The target was an AsnC family protein from Weeksellaceae, possibly a single domain of it.

Target sequence: MKSLDKLDYKILNILQEDNTIAIKDLAERIGLSFTPTYERVKSLKNNGIIKKYVAIVDREKVGYELVAYCNVTIKNKSVEILRDFEEKLNKCPEIVEVVSVSGVYDYMIKIVTKNIKEYNDFVEKTFTNYPHIGDYHSSIVLCTVKEETKIFL

Starting minibinder sequence: GEFNAAVRRVIAHAEEMSVEELEKYIEKAEEILPLLKKEQAQARERARRDPDEDYDERLARILDRIQTESNRVAAEIIKQLKELLARKRRENQ

The two are predicted to dock like this:
């Protein structure tokens, strides 16, 4: 009953590309009538399979021209200090992704700013001034080869 | 073989640019190297001033080498972009 079937995957693939499609058109593409299509979409939302709908903004057209991946180490890796750091990062609107990673760094952080001056100011405020900071190393994006939100199902 | 894939990819991307676009792109790229050098200098200063019980000398050396190589790659990218700009300017005569 909670298993997704072929039609659910077709719906998810289509909606990940365009969530403004009318239920009538979606139904036609997956080979169902309106009501069962509507019920499947409603179930996918209610069960949390579809988390939310959002607009995807062209960051350069709104003046956010810099993307960076900052790798960070923390000197004192107690659970309390790591939690404190993570809570601080979660409050930063410049940060769009934080992941704990395997390897030599503790975190990889994706940051979006208007320009390199704002990035430097952010890094100084956020990382340089953090008392348990170890090393941080910025990788500035020079060109984007691929950027996708969808998961192929 | 070549310096690395990042340098080749950036140069291939830049080949499609106009002279004006490439000039602006080089200006952005030139801001990266001072940033990376500042980050390495700050890391070295923190290691000198505030060694602690968690200090891992081997890890610190590895991270410093990564930062040194990143500086070298950024410098090479800037160099090759400027060579490309000079070539494009000659071709536009």

Nothing was tested at the bench, and all structures and effects on binding are a model's predictions.

Variant 1 made three substitutions in the starting binder, the initial template: V10Y, Q42T and R46Q. V10, in helix 1, had rested against target L142. In helix 2, Q42 had hydrogen-bonded to target Y136, while R46 had touched target I133 and bonded to the backbone of G134. Predicted binding was greatly reduced, and the template was kept. The model could not place the variant reliably. The shorter threonine and glutamine may have fallen short of their partners, or tyrosine may have crowded L142.

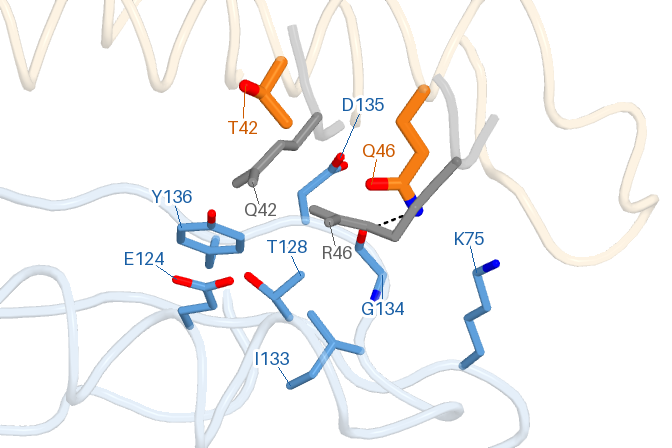
R46Q and Q42T near target I133, G134 and Y136, with old side chains gray, new ones orange and target residues blue. These views use one predicted model apiece and draw its polar contacts as dashes; only those that persist from model to model count as bonds in the text.

Variant 2 combined E31K and L36I in helix 2. E31 had lain against target I116, and L36 had grazed target H137 and S138. It was predicted to bind far worse and was dropped. With no dependable complex to inspect, the charge reversal and the β-branched isoleucine, which suits a helix less well than leucine, both remained possible causes.

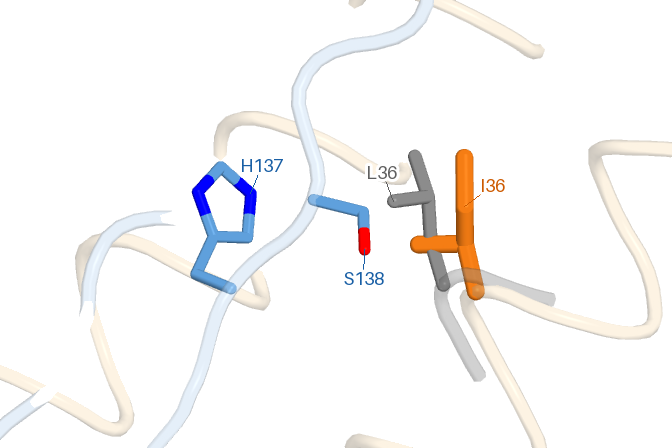
L36I beside target H137 and S138, with the variant overlaid on the template's pose.

Variant 3 carried D50F and Q67E. D50, in the loop between helices 2 and 3, had formed a salt bridge with target K75, and Q67 in helix 3 had contacted target H137. The pair was predicted to impair binding severely, so the template stayed. No credible binding mode emerged. Phenylalanine could not have kept the salt bridge, though the added charge near H137 may also have mattered.

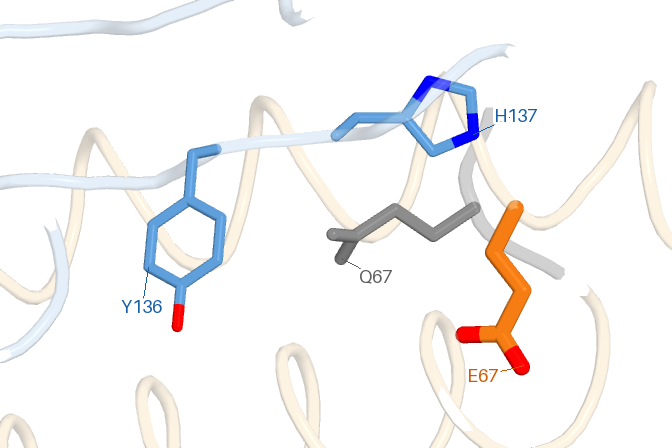
Q67E near target Y136 and H137, superimposed on the template's pose.

Variant 4 introduced L36D, A43G and Q67H. L36 had brushed target H137 and S138, A43 in helix 2 had just reached target D135, and Q67 had leaned on target H137. By the score it was far inferior, and it was discarded. Its position on the target was uncertain. Aspartate and glycine are both poor helix formers, so a weakened helix 2 was one plausible explanation.

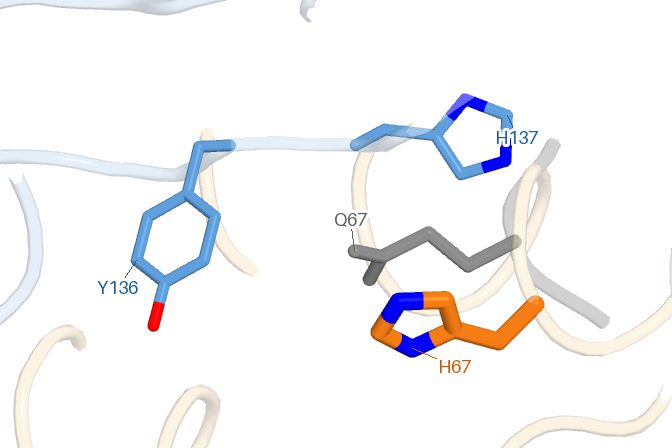
Q67H near target Y136 and H137, shown on the template's pose.

Variant 5 made the single substitution A74T in helix 3, where alanine had no consistent contact with the target. This was predicted to improve binding, and it became the template. Threonine made no consistent contact either. Binder I32 traded target L142 for I116, and binder L63 lost target V104. The helices may have settled differently, but the contacts did not explain the gain.

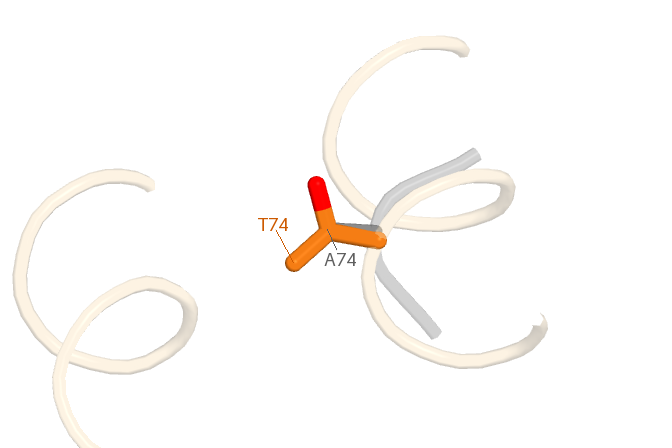
A74T, with no target residue near enough to be drawn.

Variant 6 paired Y25A with I77H. Y25 in helix 2 had hydrogen-bonded to the backbone of target L142, and I77 in helix 3 had lightly touched the same leucine. Predicted binding fell sharply, and neither change was kept. The model found no convincing placement. Removing a ring and its hydrogen bond while adding a polar histidine probably left L142 with poorer surroundings.

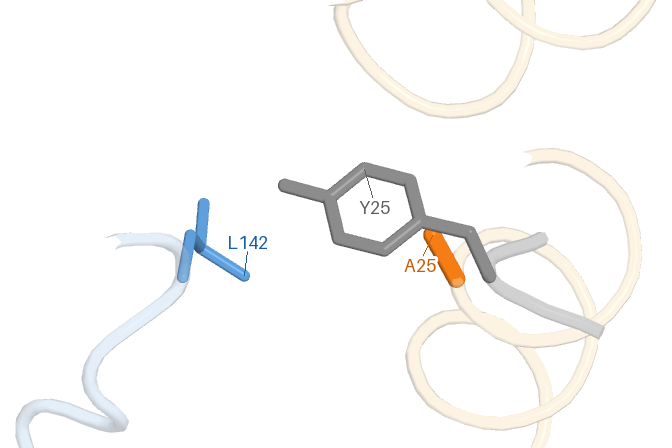
Y25A beside target L142, with the variant laid over the template's pose.

Variant 7 tested L35R alone. This helix 2 leucine had sat against target I116, Y119, N120 and I140. The variant was predicted to bind worse and was set aside. Arginine kept Y119, hydrogen-bonded to target N120 and Y136, and formed a salt bridge with target E124, but it gave up packing on I116 and I140. The new polar bonds apparently did not repay the loss of hydrophobic cover over those isoleucines.

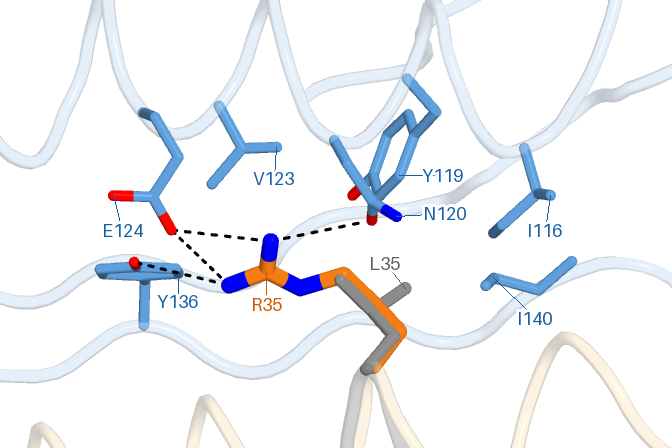
L35R among target I116, Y119, N120, E124, Y136 and I140.

Variant 8 brought together K28F, L35F and L59E. K28 in helix 2 had formed a salt bridge with target E65, L35 had covered the patch around target I116 and I140, and L59 in helix 3 had packed against target V104. Predicted binding was improved, and all three entered the template. F35 retained target I116, Y119, N120 and I140. F28 only skimmed target E65, L66 and I140 to L142, and E59 kept a faint contact with V104. Binder K38 gained a hydrogen bond to target N120, and binder R46 a salt bridge with target D135. The aromatic rings may have suited this largely nonpolar surface, though no substitution could be credited separately.

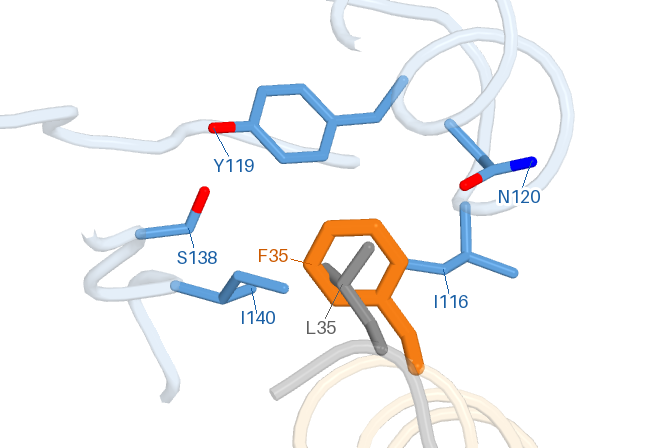
L35F against target I116, Y119, N120 and I140.

Variant 9 contained Q42R and I77F. Q42 had hydrogen-bonded to target Y136, and I77 had been in light contact with target L142. It proved far inferior by the score and was not adopted. R42 lost the hydrogen bond and merely brushed target T128 and Y136, while F77 packed more fully on L142. The lost bond, or a ring too bulky for its place in the binder, could have outweighed that extra contact.

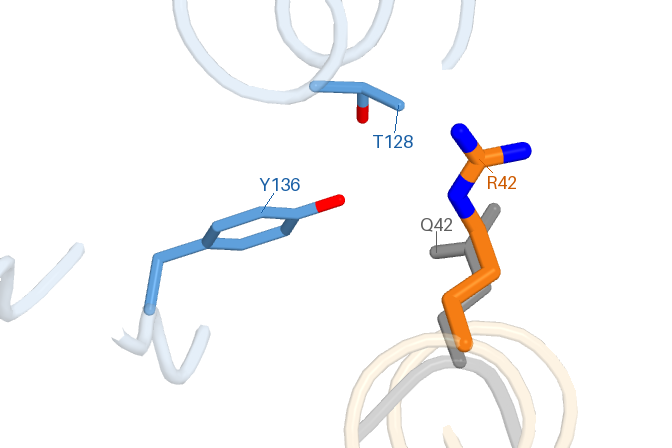
Q42R near target T128 and Y136.

Variant 10 changed only one residue, I32V, where helix 2 had packed against target I140. The substitution was predicted to impair binding, and the template was retained. Valine still met I140, while binder L63 exchanged target H137 for Y105. One carbon fewer may have loosened the fit in this template, but the contacts offered no clear cause.

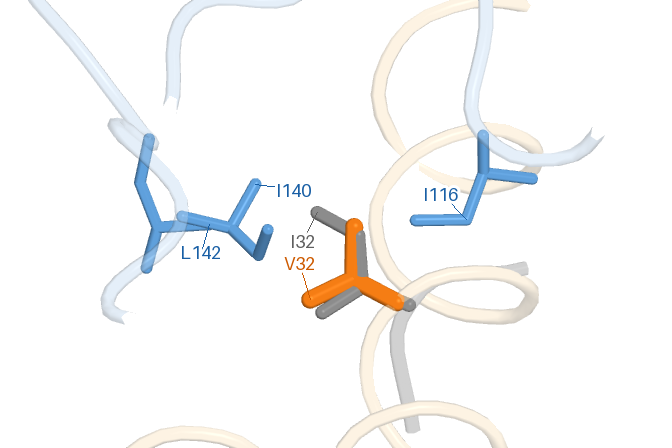
I32V near target I116, I140 and L142.

Variant 11 joined I32V to P51A. I32 had contacted target I140, whereas the loop residue P51 had no lasting target partner. Predicted binding was reduced, so the variant was dropped. V32 stayed on I140, A51 found no partner, and binder K38 lost its bond to target N120. Replacing the rigid proline evidently did not offset the valine.

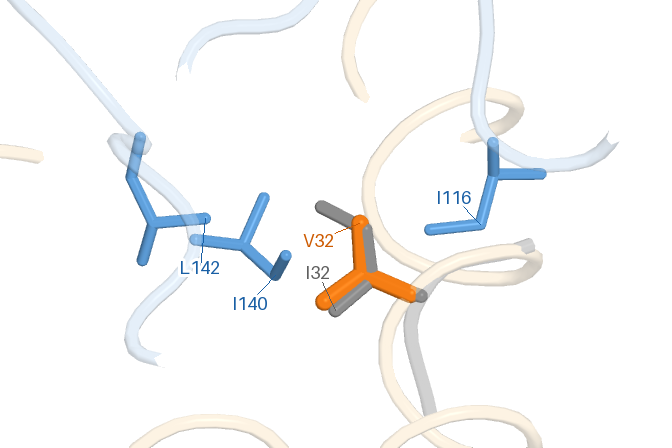
I32V with target I116, I140 and L142 alongside.

Variant 12 carried Y25F and I66P. Y25 had bonded to the backbone of target L142, and I66 in helix 3 had grazed target H137. It was predicted to bind worse than the template, which stood. F25 packed on L142 but lacked the hydroxyl for the hydrogen bond, and P66 had no stable target contact. Either the missing bond or a proline disturbing the helix could have been responsible.

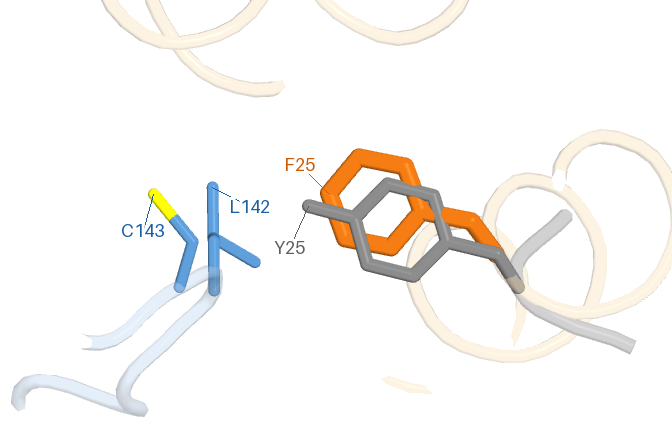
Y25F beside target L142 and C143.

Variant 13 combined F35K and I77F. F35 had lain across target I116, Y119, N120 and I140, and I77 had just reached target L142. These were predicted to impair binding greatly and were not kept. The modelled complex was too uncertain to yield contacts. Lysine probably suited the hydrophobic patch poorly, as arginine had, although F77 may have shared the blame.

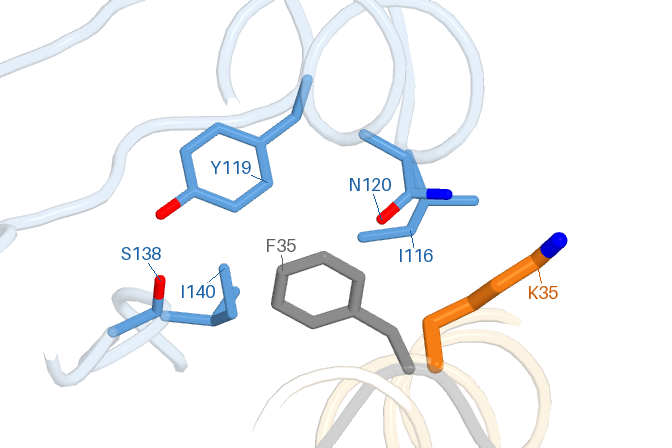
F35K near target I116, Y119, N120 and I140.

Variant 14 introduced A12I in helix 1, with V73I and I77V in helix 3. Only I77 had a target partner, touching L142 lightly. The variant was inferior by the score, leaving the template in place. V77 packed on L142, while I12 and I73 made no regular target contact. The interface gave little explanation, and altered packing within the binder was a possibility.

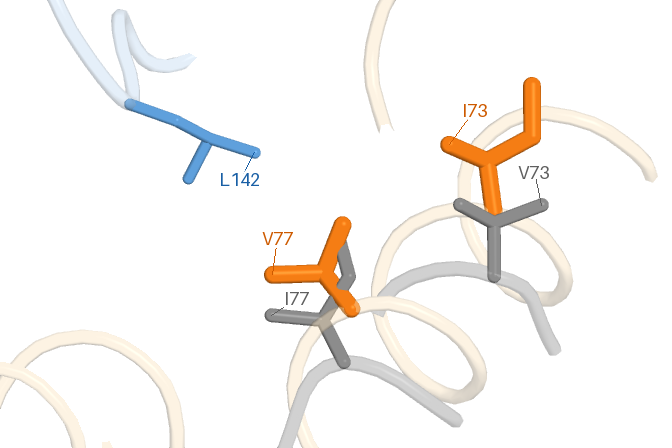
I77V and V73I near target L142.

Variant 15 isolated I77Q, again at the isoleucine that had grazed target L142. Predicted binding was much reduced, and the substitution was rejected. Glutamine also grazed L142, and binder Y25 and F28 gained packing on it. Such a large loss despite added contacts suggested that a polar amide fitted badly here, perhaps because I77 also supported the binder's own core. Since the variants with histidine, phenylalanine and valine had also lost ground, shape may have mattered along with hydrophobicity.

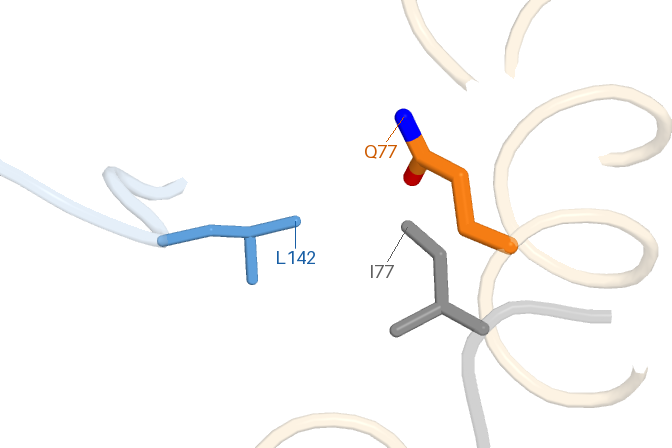
I77Q beside target L142.

Variant 16 paired R9E with L63R. R9 in helix 1 had rested on target V145, and L63 in helix 3 on target D135 and H137. It was predicted to bind better and became the template. R63 packed against target T73, V104, Y105 and D135, hydrogen-bonded to the V104 backbone and formed a salt bridge with D135, which binder R46 relinquished. E9 only brushed target C143 and V145, and binder D50 and D52 gained contacts with target K75. Arginine's long stem and charged tip seemed well matched to this mixed surface, although its effect was not separated from that of R9E.

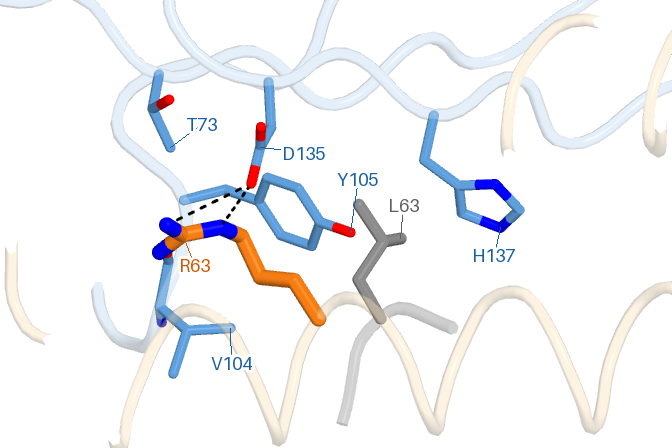
L63R among target T73, V104, Y105, D135 and H137.

Variant 17 made the substitutions I32V, D52G and R89K. I32 had packed on target I140, the loop residue D52 had lain against target K75, and R89 in helix 3 had no persistent target contact. Together they were predicted to improve binding, and all were carried forward. V32 kept I140, K89 stayed clear of the target, and G52 lightly touched target K75 and N76. The backbone of binder E53 now hydrogen-bonded to N76, while binder D54 packed on K75 and bonded to the N76 backbone. Glycine's flexibility may have let the two loops meet more closely. I32V had been unfavorable alone, so it was perhaps a passenger, or acted differently in this template.

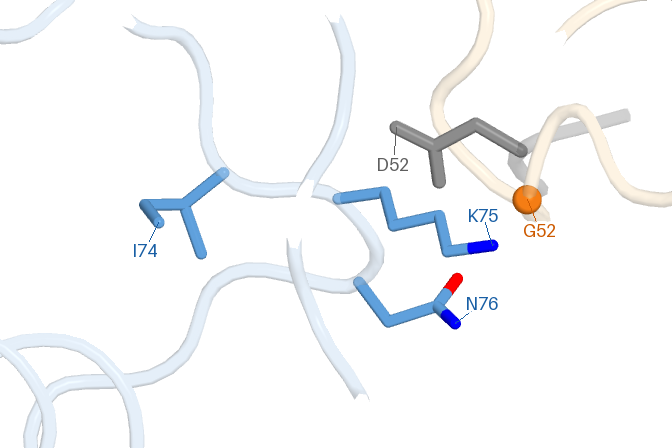
D52G beside target I74, K75 and N76.

Variant 18 carried H13Y, I66P and E69T. H13 in helix 1 had packed on target C143. In helix 3, I66 had skimmed target Y105 and H137, and E69 had no regular target partner. The variant was predicted to bind far worse, and the template was kept. The three positions showed the same contacts as before, but binder E53 and D54 lost their hold on target K75 and N76. Proline may have distorted helix 3 and displaced the preceding loop, though the other changes were not ruled out.

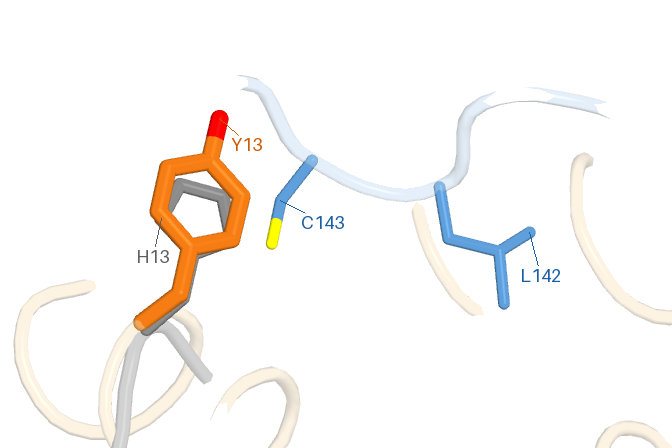
H13Y near target L142 and C143.

Variant 17 was the best design overall. It carried R9E, K28F, I32V, L35F, D52G, L59E, L63R, A74T and R89K, had a confidently modelled interface, and was predicted to bind far better than the starting design.

Final sequence: GEFNAAVREVIAHAEEMSVEELEKYIEFAEEVLPFLKKEQAQARERARRDPGEDYDEREARIRDRIQTESNRVTAEIIKQLKELLARKKRENQ

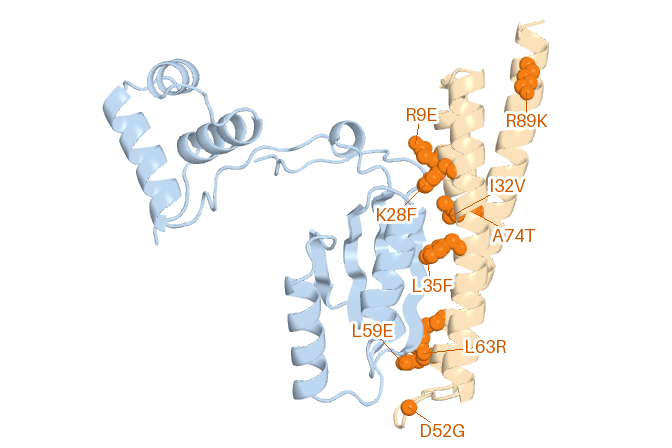
The whole final complex, with the target pale blue, the binder pale orange and side chains that differ from the start as orange spheres.

The predictions favored a binder that covered the target's nonpolar patches and paired with the polar groups beside them. Binder position 35 did best with a large hydrophobic side chain against target I116, Y119 and N120, alongside an aliphatic residue at 32 on target I140 and, in the best design, F28 on target L66. Target L142 was best served by binder V10, I77 and Y25, whose hydroxyl could reach its backbone.

On the polar side, binder E39, never varied, hydrogen-bonded to target S138, and binder R46 bonded to target G134 and Y136. The favored design placed arginine at 63 to meet target D135 and the V104 backbone. Its flexible, acidic loop let D50 pair with target K75, the E53 backbone with target N76, and D54 with target K77.

The clearest things to avoid were a positive charge at binder position 35 and a polar residue at 77. Proline at 66, loss of Y25, and replacement of Q42, L36 or Q67 also accompanied poorer predicted binding, though only in combination with other substitutions. Extra contacts alone did not ensure a better prediction, particularly when they came at the expense of hydrophobic fit.